# Mutations in a minibinder against an ABM domain-containing protein

The target is an ABM domain-containing protein from Thermodesulfobacteriota.

Target sequence: MYISVIKIYPPPGCEKAVIDILDTLKGPVAASTDSLGCTVALEGDERSEGKAVCYTERWRTREALDGHLRSPLYGRLLEAMECSCKEPEVEFYEATDVGGLELVEKARTTKKPAPGEIQERGKV

Starting minibinder sequence: MSREELIELLREAMERARRLMARLAEEVERGEAPVTPEYRTIFSILASAYRAAWRLLREAERQ

Predicted complex (target, then binder):
């Protein structure tokens, strides 16, 4: 799986507008071959000035990611990045699926008993 | 144009661009305008002007 992470730093008070532009990508991205969708979120608490807008995409294959990067649709994302007061952050990751909720359950139940407990089980 | 006059002009340009961008966003929020290609183009122009003025303002303040 391939993950795109982008952070945009809009002018103060313009974060919603950047989110609205990025929201227009959700339909076309979801309809794209080998897409796992995208998310848009505002980063920072209510007391932070100049909040960041975080945009992520997930792709099943490298070919799908590369095709998207070359597409006219990606031009809309480049336009949103032009709205950043600071240098926008652009990162790409290759991720391996390591499991779901069962990973959490397994980690929480793998604590081994103390070395004497099983042999002392019959002691009363 | 003095350095101080340039700084004030750049701040005014930034504020006007920011207000127009906020106004566009409010129209979308109220459902009075969709996010069309024309909307994105206008917003991109305003954002580029804001960023250019901001960069020039920072440079002027260093001198």
């Amino acid at each position: 799986m391939y993950i795109s992470v982008i952070k945009i730093y809009p002018p103060p008070g313009c974060e919603k507008a950047v989110i609205d532009i990025l929201d227009t990508l959700k339909g076309p991205v979801a309809a794209s071959t080998d897409s796992l969708g995208c998310t848009v979120a505002l980063e920072g608490d209510e007391r932070s000035e100049g909040k960041a807008v975080c945009y992520t995409e997930r792709w099943r294959t490298r070919e799908a990611l590369d095709g998207h990067l070359r597409s006219p649709l990606y031009g809309r994302l480049l336009e949103a990045m032009e709205c950043s007061c600071k240098e926008p952050e652009v990162e790409f990751y290759e991720a391996t699926d390591v499991g779901g909720l069962e990973l959490v359950e397994k980690a929480r139940t793998t604590k081994k008993p103390a070395p004497g407990e099983i042999q002392e089980r019959g002691k009363v | 144009m003095s350095r101080e006059e340039l700084i004030e002009l750049l701040r005014e340009a930034m504020e006007r661009a920011r207000r127009l961008m906020a106004r566009l966003a409010e129209e979308v929020e109220r459902g009075e305008a969709p996010v069309t290609p024309e909307y994105r183009t206008i917003f991109s122009i305003l954002a580029s002007a804001y960023r250019a003025a901001w960069r020039l303002l920072r440079e002027a303040e260093r001198q």

Every structure, gain, loss and neutral result described here is a computed prediction rather than a measurement.

## The middle of the binder's second helix

Design 1 makes the mutations R40L+S44T in the binder's second helix. R40 lies against target I21 and R76, close to the positive charge of the latter, while S44 only grazes target E79. The pair is predicted to be harmful, and the starting sequence remains the running best. The variant has no reliable placement on the target, so its contacts cannot be described. Removing a like-charge pairing might seem attractive, but arginine may suit this spot because its long stem can cover I21 while its tip stays in a polar environment. The effects of the two mutations cannot be separated.

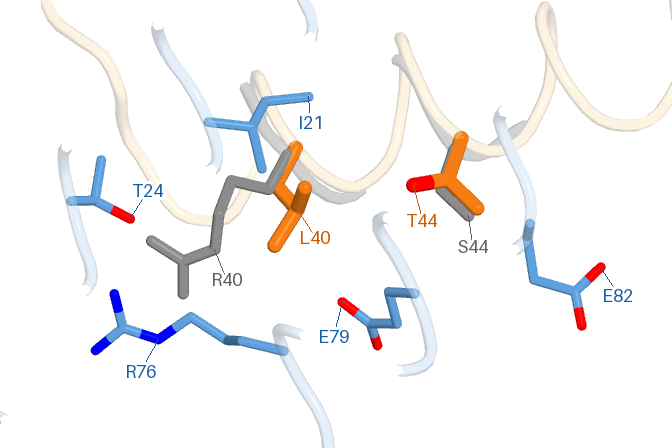
R40L+S44T near target I21, R76 and E79, with old side chains in gray, new ones in orange and target residues in blue. Only one of the repeated predictions is pictured each time, with dashes for its possible hydrogen bonds; some don't hold up in repeat predictions, and the text doesn't count them.

Design 2 carries S44R alone, replacing the serine at the edge of target E79. The predicted effect is neutral, and the mutation is not kept. The arginine lies along target E79 and E82 and forms salt bridges with both, while binder Y50 picks up target P12 and binder R51 picks up target C85. The charges are well matched, but exposed salt bridges may return little once the side chains have given up water and freedom of movement.

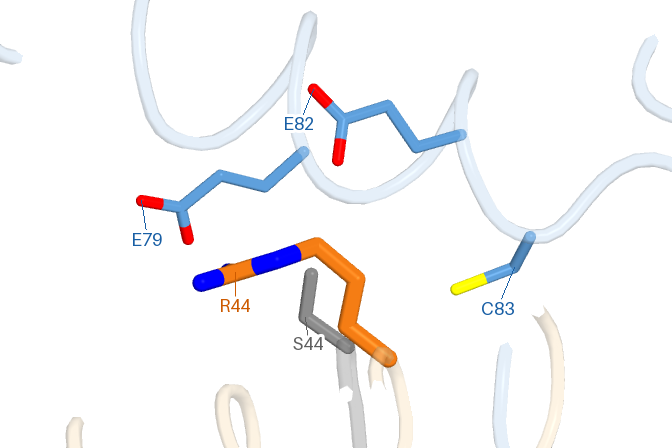
S44R with target E79, E82 and C83.

Design 3 combines R40N+F43W. Besides altering the arginine beside target I21 and R76, it replaces a phenylalanine seated among target A17, V18, I21 and C83. The result is a predicted loss, so the starting sequence stays. No dependable complex emerges. Tryptophan may be too bulky for the hydrophobic patch that holds phenylalanine, and asparagine may be too short to stand in for arginine; either or both could be responsible.

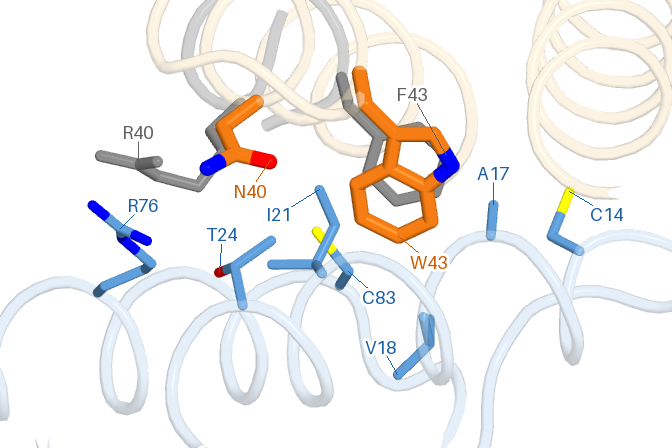
R40N+F43W with target A17, V18, I21, R76 and C83.

## The first helix and the C-terminal part of the second

Design 4 introduces A25H in the binder's first helix, where the alanine touches target A17. This brings a large predicted gain and becomes the running best. Histidine keeps the contact with A17, extends to target K16 and forms a hydrogen bond with target D20. Elsewhere, binder R51 settles against target C85. The imidazole ring probably suits this site because it offers both a flat surface to the target's helix and a polar nitrogen to the aspartate, neither of which a methyl group can supply.

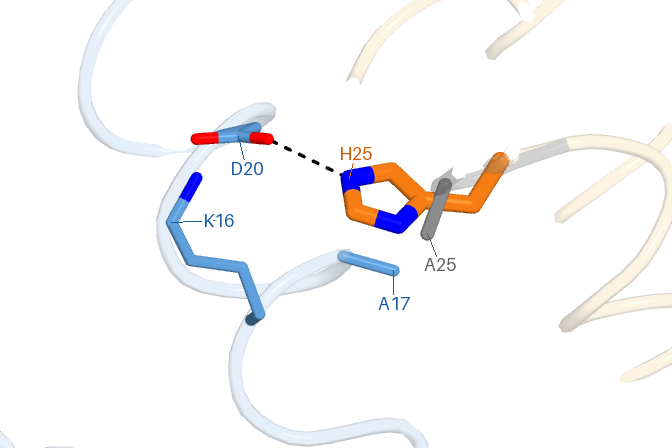
A25H with target K16, A17 and D20.

Design 5 adds R18H+R51Q to the running best. R18, in the first helix, skims target P11, P12 and C14. R51, in the second, forms a salt bridge with target E82, hydrogen bonds to its backbone and rests on target C85. The combination is predicted to be very harmful and is dropped. The binder's position becomes uncertain. Glutamine is shorter than arginine and uncharged, so losing the salt bridge is a plausible cause, although the change at position 18 may contribute as well.

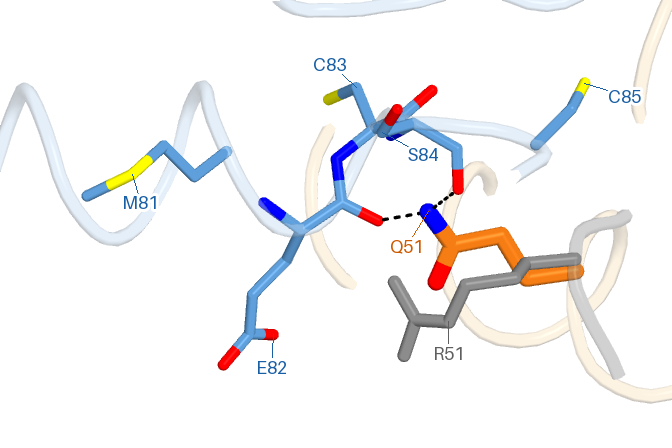
R51Q with target E82, C83, S84 and C85.

Design 6 makes R62A near the binder's C terminus, at a residue with no persistent contact with the target. It is predicted to be harmless but offers no advantage, and design 4 remains the running best. The alanine also stays clear of the target. This end of the helix appears to lie outside the interface, which would explain why it tolerates the loss of a long, charged side chain.

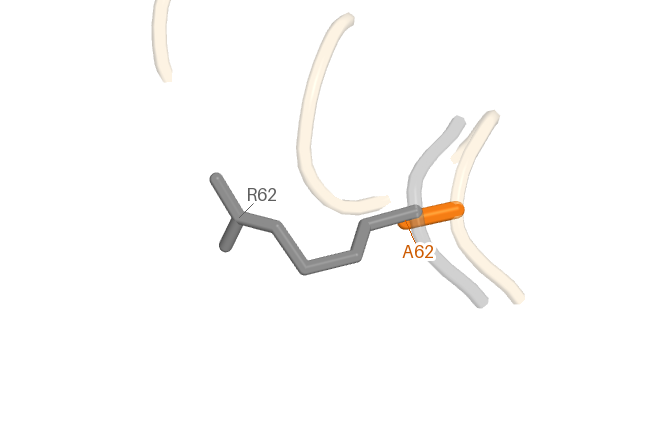
R62A, with no target residue near enough to be drawn.

Design 7 pairs R18Q+Y50R. R18 brushes the target's P11 to C14 loop, and Y50, in the second helix, packs against target P11 and C85. A large loss is predicted, and neither mutation is retained. The modelled complex is too uncertain to yield new contacts. Proline and cysteine present a largely nonpolar surface that favors an aromatic ring, and a flexible, charged arginine is probably a poor substitute. The share due to R18Q is unknown.

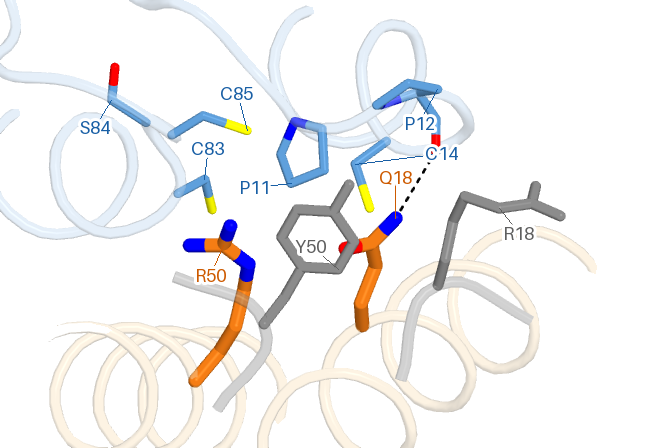
R18Q+Y50R with target P11, P12, C14 and C85.

Design 8 shortens a side chain late in the first helix with V28A. The valine makes only marginal contact with target D20. The mutation is predicted to be strongly harmful and is set aside. Alanine has no lasting contact with the target, and binder R51 loses its packing on target C85, although binder R18 now rests on target P12 and hydrogen bonds to its backbone. These shifts do not readily explain so large an effect. One possibility is that valine helps hold the binder's own helices and connecting loop in position.

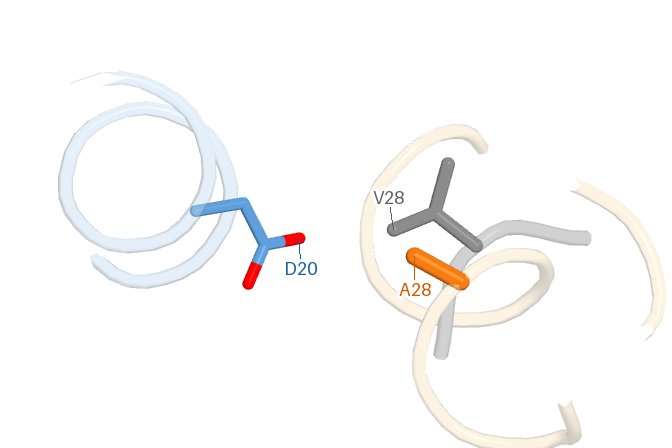
V28A with target D20.

Design 9 contains R18F+Y50G, again changing the arginine at the fringe of target P11, P12 and C14 and the tyrosine on target P11 and C85. The prediction is a heavy loss, which leaves design 4 in place. The variant finds no well-defined binding position. Glycine removes the aromatic packing altogether and tends to destabilize a helix. Any benefit from phenylalanine at position 18 fails to compensate, and that mutation could itself be detrimental.

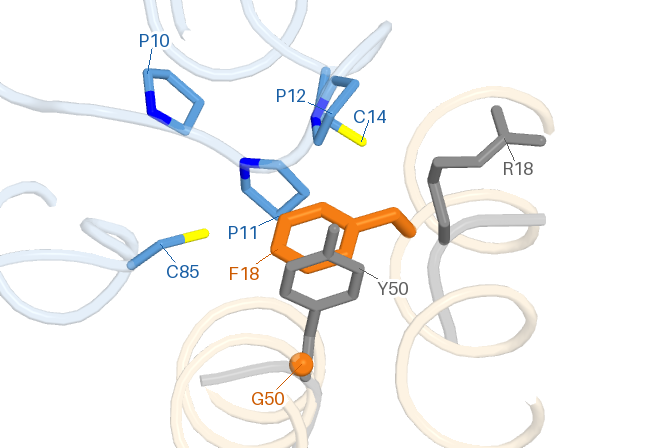
R18F+Y50G, laid onto the earlier design's pose, with target P11, P12, C14 and C85.

## Positions facing target E79 and E82

Design 10 places S48R in the second helix, where the serine makes no sustained contact with the target. The mutation is predicted to be helpful, and this design takes over as the running best. The arginine reaches target E82 and packs against it, while binder V28 sits more firmly on target D20. A long, positive side chain can span a gap that serine cannot, and it probably benefits from the glutamate's negative charge, although no salt bridge is assigned to it at this stage.

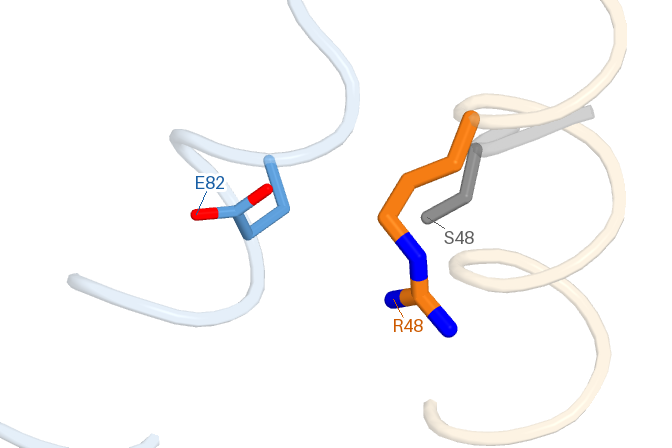
S48R with target E82.

Design 11 makes R40Y. In the running best, R40 packs on target I21 and R76 and, despite the like charge of R76, forms a salt bridge with target E79. A large predicted loss follows, and the arginine is kept. The tyrosine variant cannot be placed on the target with confidence. Because this is a single mutation, it shows directly that position 40 is sensitive. Leucine, asparagine and tyrosine all lack the positive charge that pairs with E79, and all appear in predicted losses, which suggests that this attraction and arginine's reach outweigh any repulsion from R76.

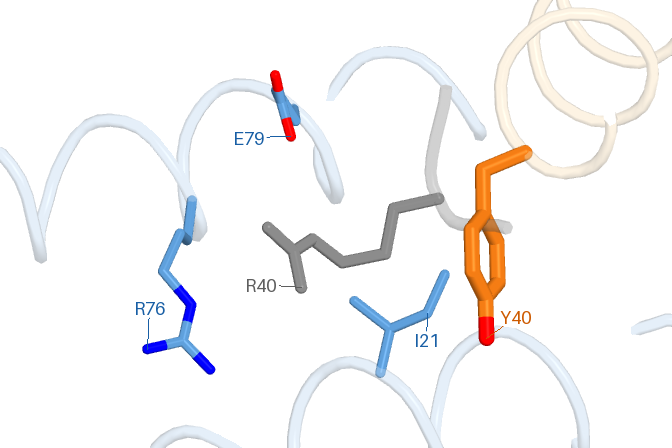
R40Y with target I21, R76 and E79.

Design 12 revisits S44R, now with H25 and R48 present. Here the serine lightly touches target E79, E82 and C83. The mutation is predicted to make no appreciable difference, so design 10 stands. R44 packs against these same residues and forms salt bridges with both glutamates, while binder V28 loses its packing on target D20. As in design 2, complementary charges at this position do not by themselves produce a predicted gain, perhaps because neighboring binder arginines already engage both glutamates.

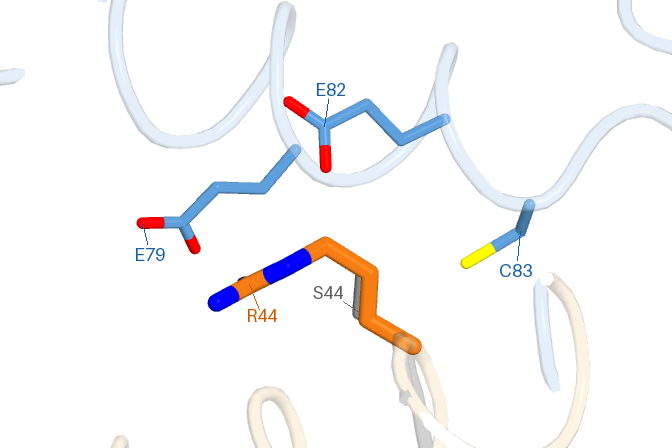
S44R with target E79, E82 and C83.

## Around target I21 and the loops containing P11 and C85

Design 13 makes Y39M early in the second helix, where the tyrosine lies on target I21. It is predicted to be harmful and is not carried forward. Methionine does not maintain contact with the target. Binder V35 also lets go of target D20 and T24, and binder V28 of D20. New contacts appear farther along, between binder R18 and target P12, including a backbone hydrogen bond, and between binder M21 and target C83. The rigid ring may brace the region around the binder's loop against the target's helix in a way that a flexible hydrophobic chain cannot.

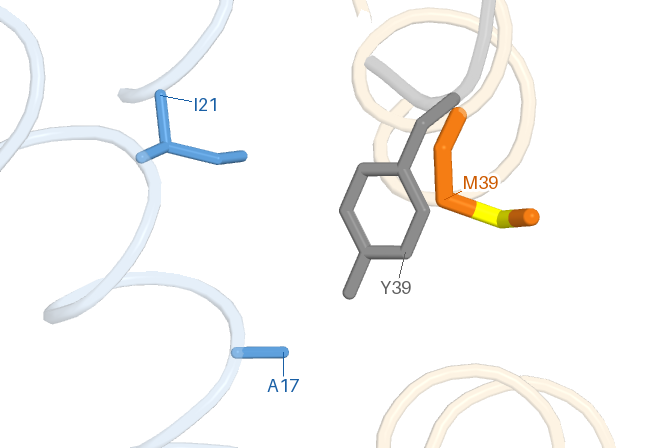
Y39M with target A17 and I21.

Design 14 carries Y50K alone, replacing a tyrosine that now covers target P11, P12 and C85. The predicted loss is large, and the running best is unchanged. No credible binding arrangement is found. Unlike designs 7 and 9, this one isolates position 50. Lysine, arginine and glycine all remove the aromatic ring, so the simplest reading is that the target's prolines and cysteine need a broad, uncharged surface to pack against.

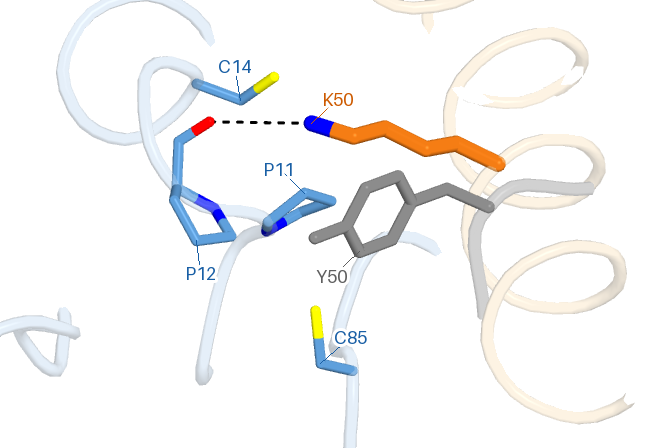
Y50K with target P11, P12, C14 and C85.

Design 15 combines A22I+E27R in the first helix. Neither original residue has a stable contact with the target. Together they give a predicted gain, and both enter the running best. I22 packs against target G13, whereas R27 stays out of contact. Binder R18 now rests on target P12 and hydrogen bonds to its backbone, while binder Y50 loses its contact with that proline. Isoleucine plausibly fills space beside the glycine, which has no side chain of its own. E27R could also contribute through the binder's overall charge or helix stability, so the gain belongs to the pair.

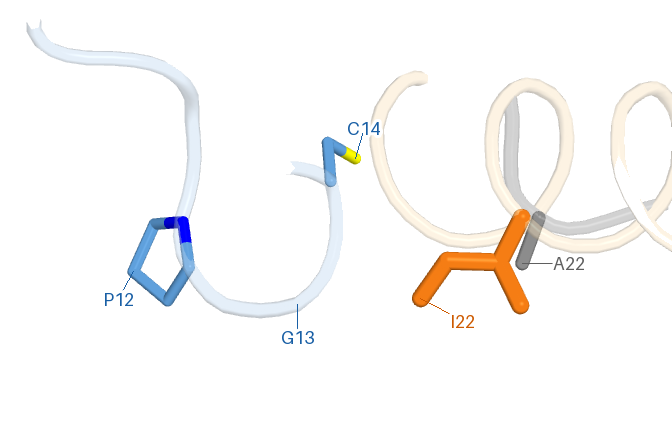
A22I with target P12, G13 and C14.

Design 16 introduces S44R+I45K+L56A along the second helix. S44 just reaches target E79 and E82, while I45 and L56 have no regular contact with the target. The set is predicted to be helpful and becomes the running best. R44 again packs against both glutamates and forms salt bridges with them; K45 and A56 do not engage the target. Since S44R alone was neutral in designs 2 and 12, those salt bridges are not a sufficient explanation. The other mutations may alter the binder's surface or internal packing favorably, or R44 may be more useful in this background.

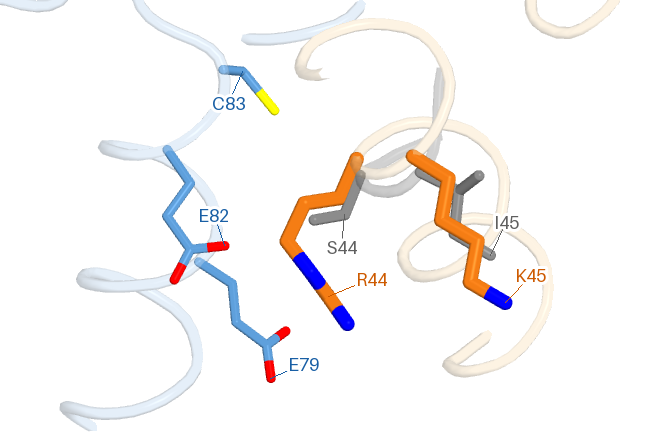
S44R+I45K with target E79, E82 and C83.

Design 17 exchanges one aromatic residue for another with W54Y, late in the second helix. The tryptophan packs on target C85 and K86. The swap is predicted to be harmless, without a gain, and W54 is retained. Tyrosine touches the same residues only lightly, and binder R40 loses its packing on target R76. The tolerance of a smaller ring suggests that close packing is not critical at this edge of the interface.

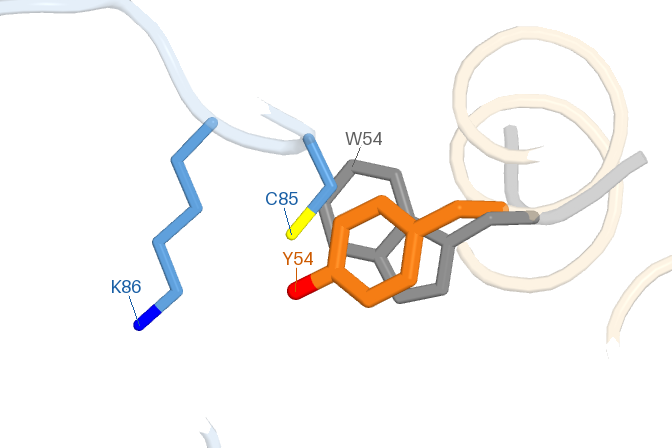
W54Y with target C85 and K86.

## The complete interface

The best design overall is design 16, which carries A22I+A25H+E27R+S44R+I45K+S48R+L56A. It represents a large predicted gain over the starting sequence, and its interface is modelled with confidence.

Final minibinder sequence: MSREELIELLREAMERARRLMIRLHERVERGEAPVTPEYRTIFRKLARAYRAAWRALREAERQ

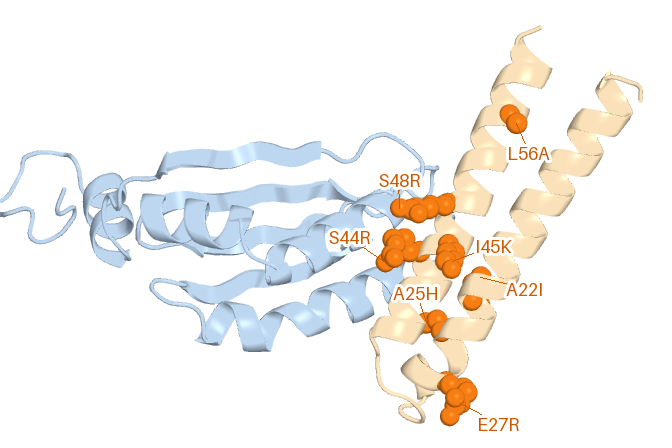
The whole final complex, with the target in pale blue, the binder in pale orange and the side chains that differ from the start as orange spheres.

The predictions favor a binder that covers the target's nonpolar surface with aromatic and other hydrophobic side chains. Binder F43 sits among target A17, V18, I21 and C83, with binder M21 on target P11 and C14, and binder A47 on target C83. Tyrosine is favored at binder position 50, against target P11 and C85, and at position 39, against target I21, beside the V35 contact with target D20, I21 and T24. Position 54 accepts either tryptophan or tyrosine.

Along the first helix, the clearest preference is histidine at position 25, where it packs on target K16 and A17 and hydrogen bonds to D20. Binder I22 against target G13 and binder R18 on the target P12 backbone extend this face, although neither is tested alone.

The target's acidic patch favors long, positive side chains. In the final model, binder R40 forms a salt bridge with target E79, R48 with E82, and R44 with both, while R51 hydrogen bonds to the backbone of target E82 and S84. Single mutations support R40 and R48, whereas R44 alone is neutral.

The predictions argue against replacing R40 with an uncharged residue, exchanging Y39 or Y50 for a flexible side chain, or trimming V28, despite its slight contact with the target. F43W and R51Q also warrant caution, although each appears only alongside another mutation.